The binder covers a patch of strands and loops on the beta subunit of a C-deglycosylation enzyme from Clostridia, reaching out to the enzyme's C-terminal tail. It is a helical minibinder of 93 residues. All structures and outcomes described here are computed predictions, not experimental measurements.

Target sequence: MPTQFMKLGFEDRVIREDGFYNIALNGKIVGFNLDLRINYYRGLPLSSVQKIKLFVDGKEISSDLMLFNLNGKFFTIEQLPKLYAEYWGIKQAAHLRVYNGGLTEGVHDVDINIEYKSPYMSFGPGIYGMIDGSCHKKMAIGKVREIDETKY

Starting binder sequence: DRFRLIFRALKNENMNESEIKRVIKDIIKELRSGNVDDEEFSILVLDFNMIRAYIQNKVRDGKFSRREFRRLIRLYFDFRRALEEYLDREMGR

Predicted structure:
Amino acid sequence: MPTQFMKLGFEDRVIREDGFYNIALNGKIVGFNLDLRINYYRGLPLSSVQKIKLFVDGKEISSDLMLFNLNGKFFTIEQLPKLYAEYWGIKQAAHLRVYNGGLTEGVHDVDINIEYKSPYMSFGPGIYGMIDGSCHKKMAIGKVREIDETKY
Amino acid sequence: DRFRLIFRALKNENMNESEIKRVIKDIIKELRSGNVDDEEFSILVLDFNMIRAYIQNKVRDGKFSRREFRRLIRLYFDFRRALEEYLDREMGR
């Protein structure tokens, strides 16, 4: 299977620093949020997302602790490759919610590894483009937000 | 982990609603017993959001009977109540 892995640049835009905060249910911190944006020149269906791995301070966060939120809808990481009708626009932040009890206040090393399959890129017959959207940032966490989604 | 059962159930394409309902009932019992630590509670909030997502997808697709979902929806609200009651006890309210 011929696949071309490429970095398009602008990977530092994948992680949104203002979208890094702890989340609480009725005042109890239960996890944290990390806002992610596509580093591609156009939007893609969620089925294009082939890999998401998250590391905080060098430790991998299990995908079993994650929910992916886009346009107010929650998905598991394992569901993403099957979501042909859910569209992730270039101006939209996805909310990656991690239910690990939250992070201590202060600076953390955040590494996200994301790969996209692009049906719009061809490098020849049978060759598909795979975009590497991996990003590393050292970011502070201190904000806490209530998660209103549990009320519904 | 004992509380990732909802997550595994929803990932298993062969899981039926009866199994989901039973797992929710077991979780509610554990919440009411008070033997749930902070890490476990965080996982239960994840489970709650997965149940909500399951219900939202069925409603959005319009492919459900309210009779088929009536018990699941009742348990969803019981689960929400159990989470809130747990927090009230933890805060001494």
């Amino acid at each position: 299977m011929p696949t071309q892995f490429m970095k398009l640049g602008f990977e530092d835009r994948v992680i949104r620093e203002d979208g890094f905060y702890n989340i609480a249910l009725n005042g109890k911190i239960v996890g944290f949020n990390l806002d992610l944006r596509i580093n591609y020149y156009r939007g893609l269906p969620l089925s294009s997302v082939q890999k998401i791995k998250l590391f905080v301070d060098g430790k991998e966060i299990s995908s079993d602790l994650m929910l992916f939120n886009l346009n107010g809808k929650f998905f598991t990481i394992e569901q993403l490759p099957k979501l042909y009708a859910e569209y992730w626009g270039i101006k939209q932040a996805a909310h990656l919610r991690v239910y690990n009890g939250g992070l201590t206040e202060g600076v953390h090393d955040v590494d996200i590894n994301i790969e996209y399959k692009s049906p719009y890129m061809s490098f020849g017959p049978g060759i598909y483009g795979m975009i590497d959207g991996s990003c590393h940032k050292k970011m502070a966490i201190g904000k806490v937000r209530e998660i209103d989604e549990t009320k519904y | 982990d004992r509380f990732r059962l909802i997550f595994r159930a929803l990932k298993n394409e062969n899981m039926n609603e009866s199994e989901i309902k039973r797992v929710i009932k077991d979780i509610i019992k554990e919440l009411r017993s008070g033997n749930v630590d902070d890490e476990e509670f965080s996982i239960l909030v994840l489970d709650f959001n997965m149940i909500r997502a399951y219900i939202q997808n069925k409603v959005r697709d319009g492919k459900f009977s309210r009779r088929e979902f009536r018990r699941l929806i009742r348990l969803y609200f019981d689960f929400r109540r159990a989470l809130e009651e747990y927090l009230d006890r933890e805060m001494g309210r």

The binder's helix 3 lies across a largely hydrophobic surface formed by the target's Val30, Leu65, Leu67, Phe74 and Tyr99. Helices 3 and 4 both reach the target's Lys28 and its tail, Glu149 to Tyr152, while helix 1 meets the target's Asp64 and Glu78. Every substitution is in the binder and is made on the best design so far.

## Round 1

For the variant with Arg4Leu, Leu46Phe and Met91Tyr, the predicted interface with the target is worse. Leu4 in helix 1 cannot keep the arginine's salt bridge to the target's Asp64. Phe46 in helix 3 retains the leucine's contacts and adds Asp64, while Tyr91 in helix 4 settles against the target's Lys28. The lost charge pair may matter, but the three effects cannot be separated.

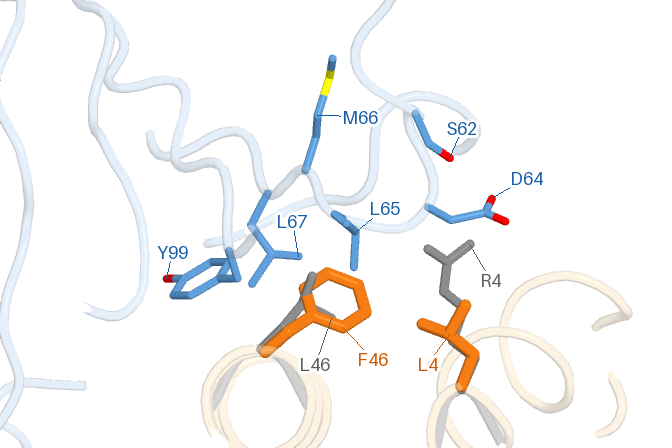
Leu46Phe and Arg4Leu near the target's Asp64, Leu65, Leu67 and Tyr99, with old side chains gray, new ones orange and target residues blue. The close-ups each come from a single predicted structure, whose polar contacts are dashed; some don't hold up in repeat predictions, and the text doesn't count them.

## Round 2

With Arg4Glu, Ser42Ala and Arg52Lys, the binder is predicted to bind more weakly than the best design so far. It cannot be placed reliably, so only the old contacts offer clues. Glu4 would face the target's Asp64 with a like charge, and Ala42 lacks the hydroxyl that bonds to the target's Val30 backbone. Lys52 replaces an arginine that rests against the target's Phe74 and tail. Any of these could contribute.

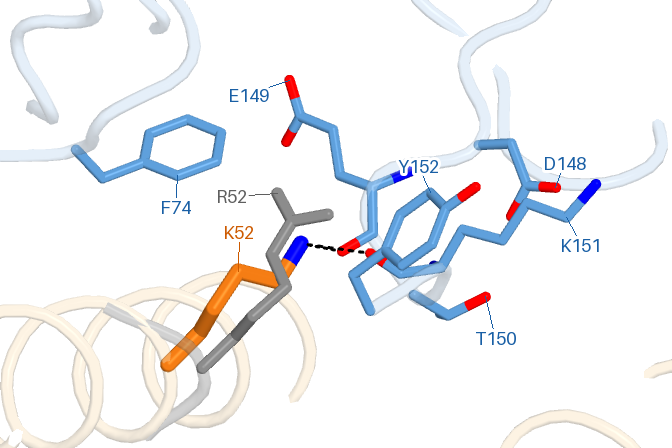
Arg52Lys with the target's Phe74 and Asp148 to Tyr152.

## Round 3

Under Asp38Arg, predicted binding is far worse, and the binder's position becomes uncertain. Asp38 in helix 3 forms a salt bridge with the target's Lys28. Arginine probably turns that attraction into repulsion.

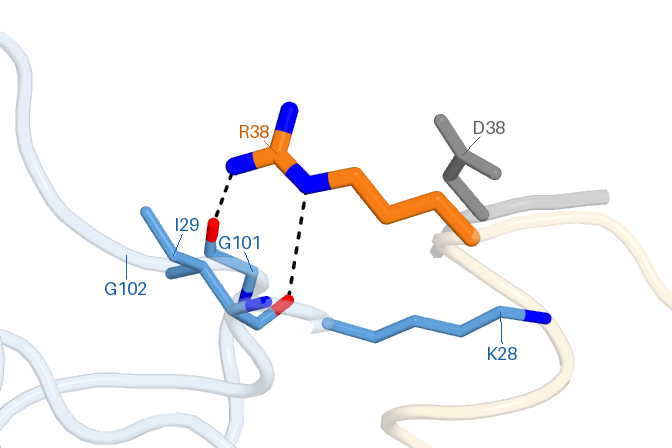
Asp38Arg near the target's Lys28, Ile29 and Gly101.

## Round 4

With Asp38Lys, Ser42Val and Leu87Ala, modelled binding drops. Lys38 only grazes the target's Lys28, and the salt bridge is gone. Val42 trades the backbone hydrogen bond to the target's Val30 for packing that extends to Tyr99, Asn100 and Gly101. Ala87 in helix 4 largely withdraws from the target's Leu25, Asn26 and Lys28. The charge reversal is a plausible cause, given round 3, though it is not isolated here.

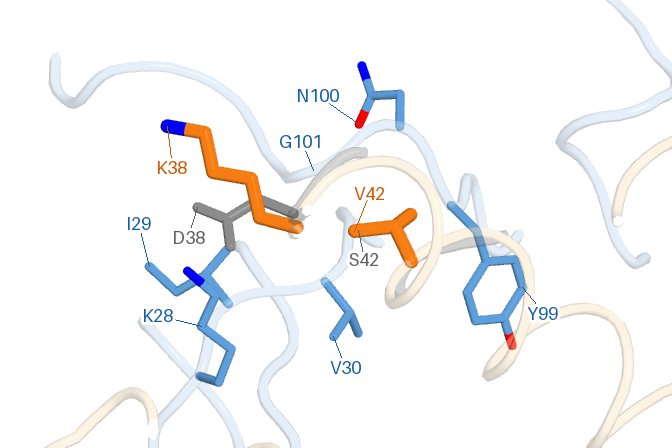
Ser42Val and Asp38Lys with the target's Lys28, Val30 and Tyr99.

## Round 5

The variant with Met50Gln, Ala53Tyr and Gln56Ile has a far worse predicted interface, with no dependable placement. All three positions are in helix 3: Met50 lies against the target's Leu67 and Thr76, Ala53 against Phe74, and Gln56 brushes Gly72. A polar amide may suit the leucine poorly, or a tyrosine may not fit where alanine does.

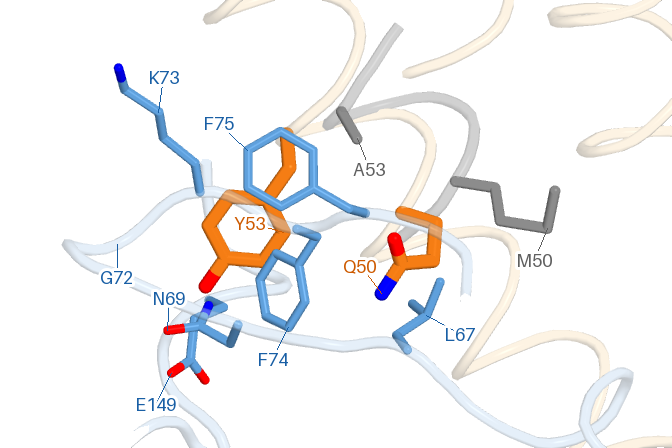
Met50Gln and Ala53Tyr, laid onto the earlier design's pose, near the target's Leu67, Lys73 and Phe74.

## Round 6

The Met91Phe binder is expected to bind more weakly than the best design so far. Met91, near the end of helix 4, makes only glancing contact with the target's Asn26, whereas the ring leans on Lys28, as tyrosine does in round 1. A rigid aromatic group may crowd this lysine.

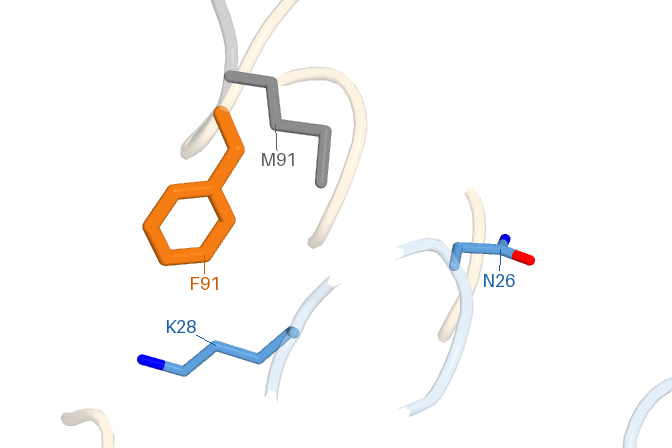
Met91Phe beside the target's Asn26 and Lys28.

## Round 7

Under Arg52Lys, predicted binding is essentially unaffected. The arginine contacts the target's Phe74, Glu149 and Tyr152 and hydrogen bonds to the Glu149 backbone. Lysine bonds to the backbone of the target's Lys151 instead, and the binder's Asn49 picks up Phe74, which may compensate. The starting design remains the best design so far.

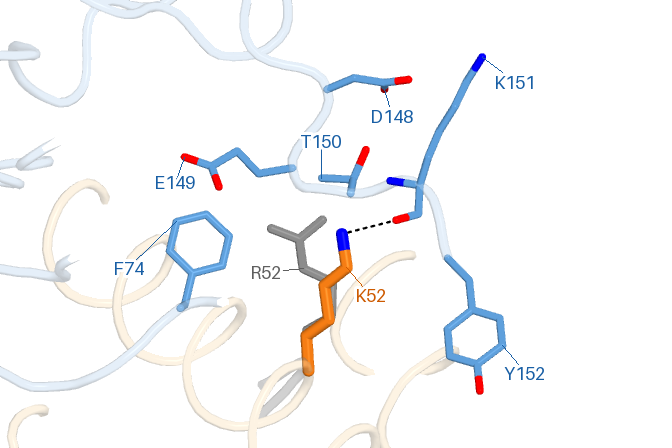
Arg52Lys among the target's Phe74, Glu149, Lys151 and Tyr152.

## Round 8

With Phe7Leu, Ser42Val and Arg80Val, binding falls in the prediction. Leu7 in helix 1 loses most of the ring's contact with the target's Asp64. Val42 again gives up the hydrogen bond to the target's Val30, while Val80 in helix 4 gains packing against Thr150. Every variant lacking Ser42 has fared worse, which hints that its hydroxyl is useful, but each carries other substitutions.

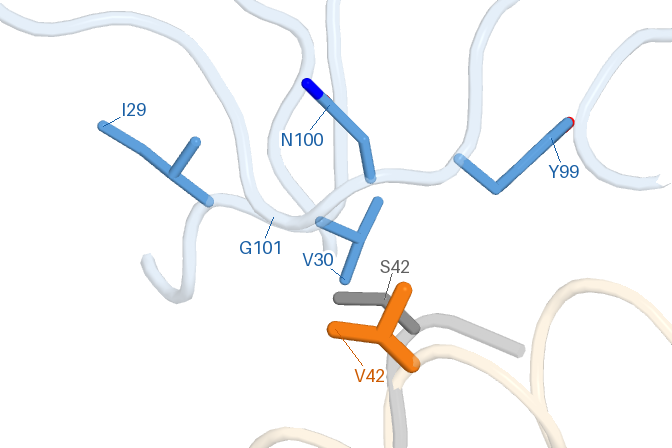
Ser42Val near the target's Val30 and Tyr99.

## Round 9

For the Phe48Ala variant, the interface is predicted to bind better. Phe48 in helix 3 rests against the target's Thr150, and alanine makes no lasting contact. Elsewhere, the binder's Lys11 gains the target's Thr76 and its Arg93 bonds to the Asn26 backbone, while a salt bridge from its Glu13 to Lys82 and some packing disappear. The contacts do not clearly explain the gain, though removing the ring may give the tail room. Phe48Ala is carried forward.

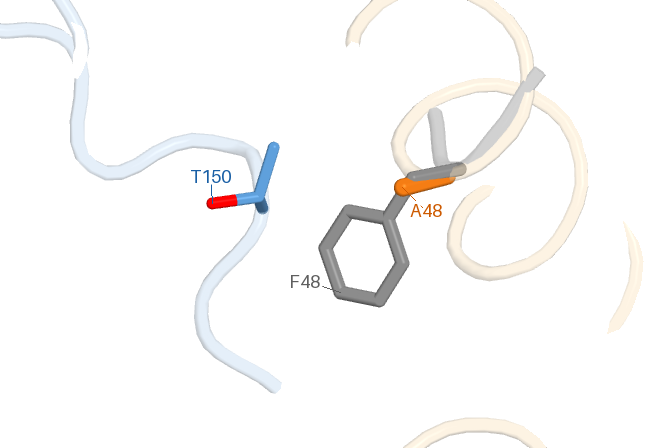
Phe48Ala beside the target's Thr150.

## Round 10

With Arg80Val, the binder is predicted to bind more strongly than the best design so far. The arginine only skims the target's Thr150 and Tyr152, whereas valine sits against Thr150. The binder's Arg52 also gains a hydrogen bond to the target's Asp148 backbone. A compact nonpolar side chain seems to seat the tail better. Arg80Val is kept, although it was part of a losing combination in round 8.

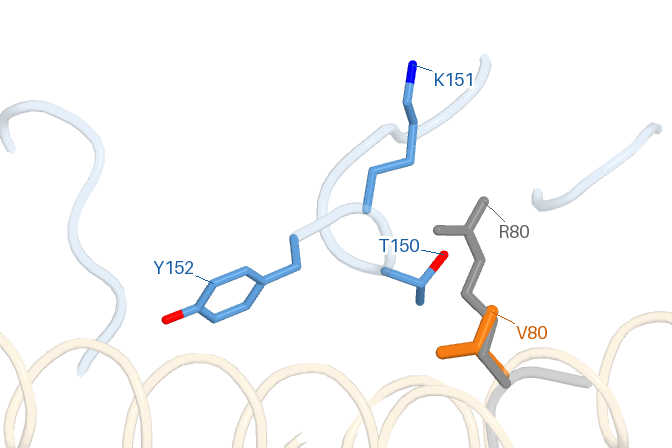
Arg80Val with the target's Thr150, Lys151 and Tyr152.

## Round 11

Under Arg52Lys, modelled binding is far worse. Arg52 now hydrogen bonds to the backbone of the target's Asp148, Glu149 and Lys151. Lysine keeps only the Lys151 bond and the packing against Tyr152. The same substitution is neutral in round 7, so its cost probably reflects how much more the arginine does in this design.

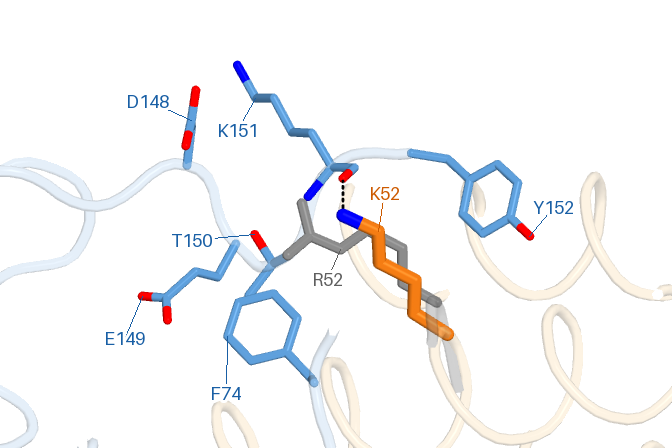
Arg52Lys along the target's Asp148 to Tyr152.

## Round 12

With Met91Phe, predicted binding drops sharply. The methionine lightly touches the target's Asn26 and Gly27, and the ring again moves onto Lys28. Farther away, the binder's Arg52 loses its bond to the target's Asp148. Aromatic bulk here may shift the binder enough to disturb the tail contacts.

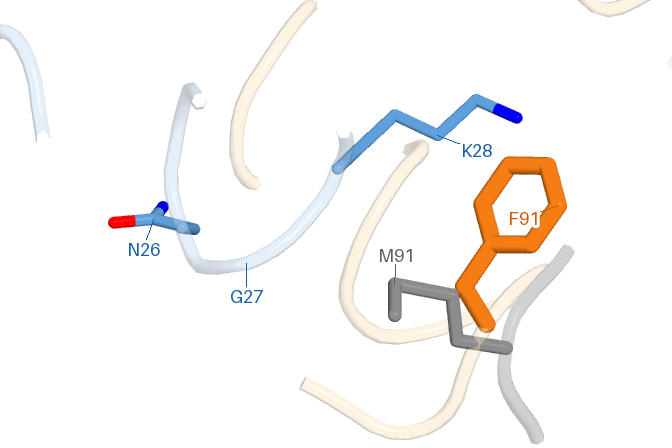
Met91Phe near the target's Asn26, Gly27 and Lys28.

## Round 13

For the Asp38Arg variant, the computed interface is far worse. As in round 3, the salt bridge to the target's Lys28 is removed and no reliable binding position emerges. The earlier gains do not offset what is probably charge repulsion.

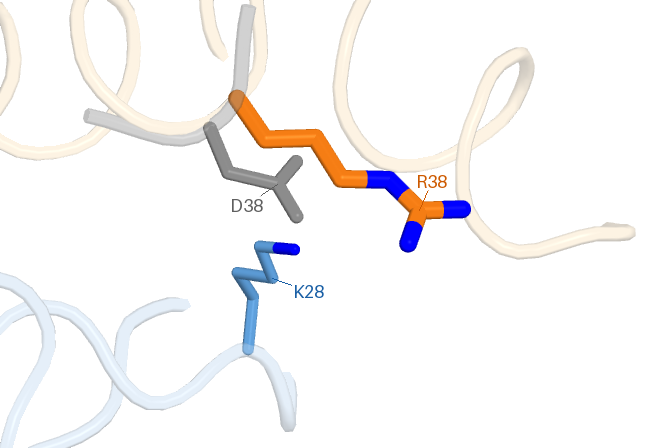
Asp38Arg, laid onto the earlier design's pose, beside the target's Lys28.

## Round 14

The Leu75Ile binder is expected to bind more weakly than the best design so far. Neither side chain at this helix 4 position stays in contact with the target, and helix 1 even gains some packing, so the contacts do not explain the loss. Isoleucine's branching near the backbone may suit the helix less well.

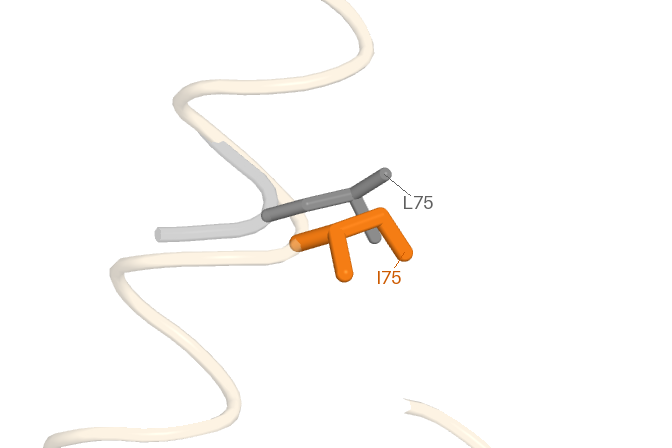
Leu75Ile, with no target residue close enough to be drawn.

## Round 15

Under Ile55Asp, predicted binding is far worse, and the binder has no well-defined placement. Ile55 in helix 3 lies against the ring of the target's Tyr152. Aspartate replaces that hydrophobic surface with a charge that is probably costly to bury.

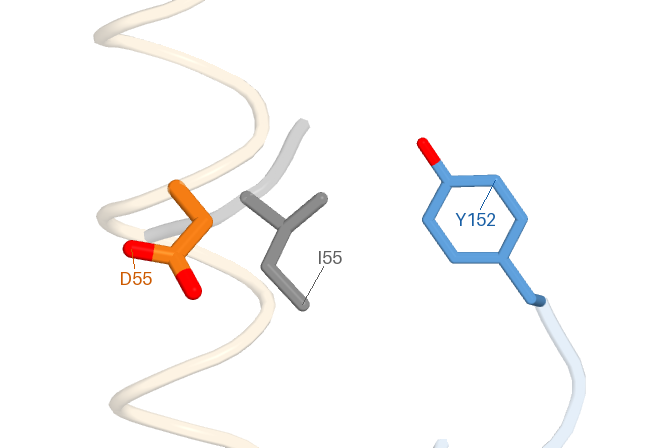
Ile55Asp, laid onto the earlier design's pose, next to the target's Tyr152.

## Round 16

With Arg52Lys, Tyr76Asn and Leu87Ala, modelled binding rises. Lys52 hydrogen bonds to the backbone of the target's Glu149, Thr150 and Lys151. In helix 4, Tyr76 had bonded to the target's Thr150 backbone and lain against Thr150 and Tyr152; the smaller Asn76 bonds to Tyr152 instead. The binder's Asn49 gains a hydrogen bond to Thr150, and Ala87 keeps the target's Lys28 but lets go of Leu25.

Lysine alone is costly in round 11, so its companions evidently change the setting, perhaps because removing the tyrosine frees the Thr150 backbone. No single substitution can be credited, and all three are carried forward.

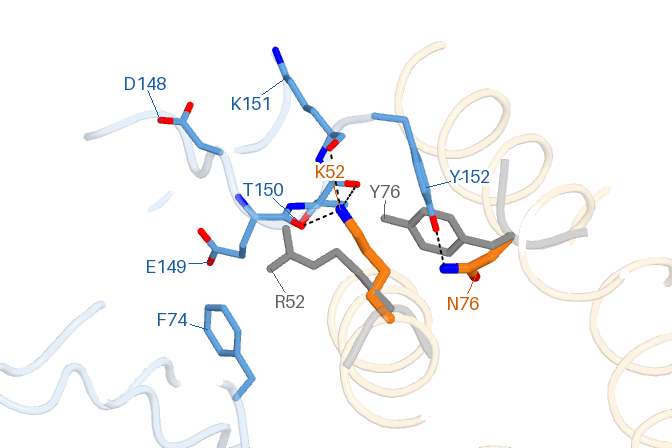
Arg52Lys and Tyr76Asn with the target's Glu149, Thr150, Lys151 and Tyr152.

## Round 17

For the Val59Thr variant, the interface is predicted to bind about the same. The two side chains are similar in shape, and neither holds a contact with the target from this helix 3 position. Nearby, the binder's Gln56 replaces Arg60 against the target's Lys73, and Arg60 pairs with the target's Glu86. The substitution is not kept.

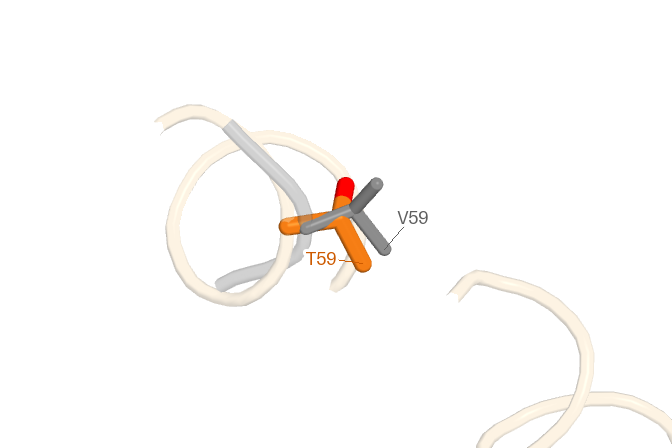
Val59Thr, with no target residue near enough to be shown.

## What the predictions favor

The best design overall comes from round 16 and carries Phe48Ala, Arg52Lys, Tyr76Asn, Arg80Val and Leu87Ala. It is predicted to bind far better than the start, with a confidently modelled interface.

Final binder sequence: DRFRLIFRALKNENMNESEIKRVIKDIIKELRSGNVDDEEFSILVLDANMIKAYIQNKVRDGKFSRREFRRLIRLNFDFVRALEEYADREMGR

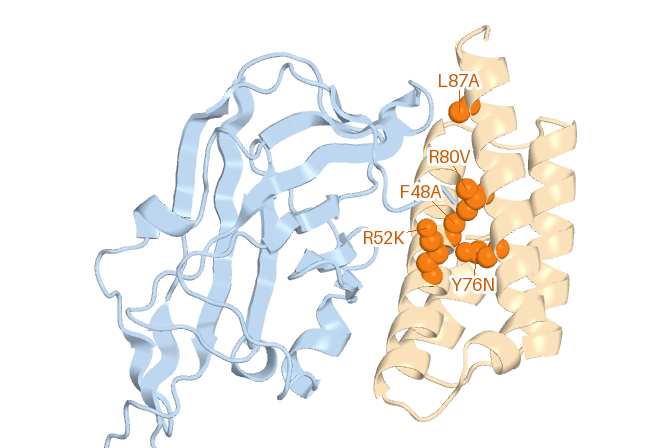
The whole final complex, with the target pale blue, the binder pale orange and side chains that differ from the start as orange spheres.

The predictions favor a largely nonpolar helix 3 face, with Phe41, Val45, Leu46, Met50 and Ala53 covering the target's Val30, Leu65, Leu67, Phe74 and Tyr99. Within that face, Ser42 bonds to the target's Val30 backbone and Asn49 to Tyr99 and Thr150. Arg4 and Phe7 hold the target's Asp64. Most of these roles rest on contacts and combined substitutions.

The target's Lys28 calls for acidic partners, supplied by the binder's Asp38 and, in the final design, Glu90. Its tail appears to prefer small neighbours, Ala48 and Val80, and a hydrogen bond donor at binder position 52 that can reach its backbone. Arginine serves there with Tyr76, while lysine does well together with Asn76 and Ala87.

The predictions argue against a positive charge at binder position 38, an aromatic ring at 91, aspartate at 55 and isoleucine at 75. They also warn against judging a substitution by added contact alone, or assuming that it behaves the same once its neighbours change.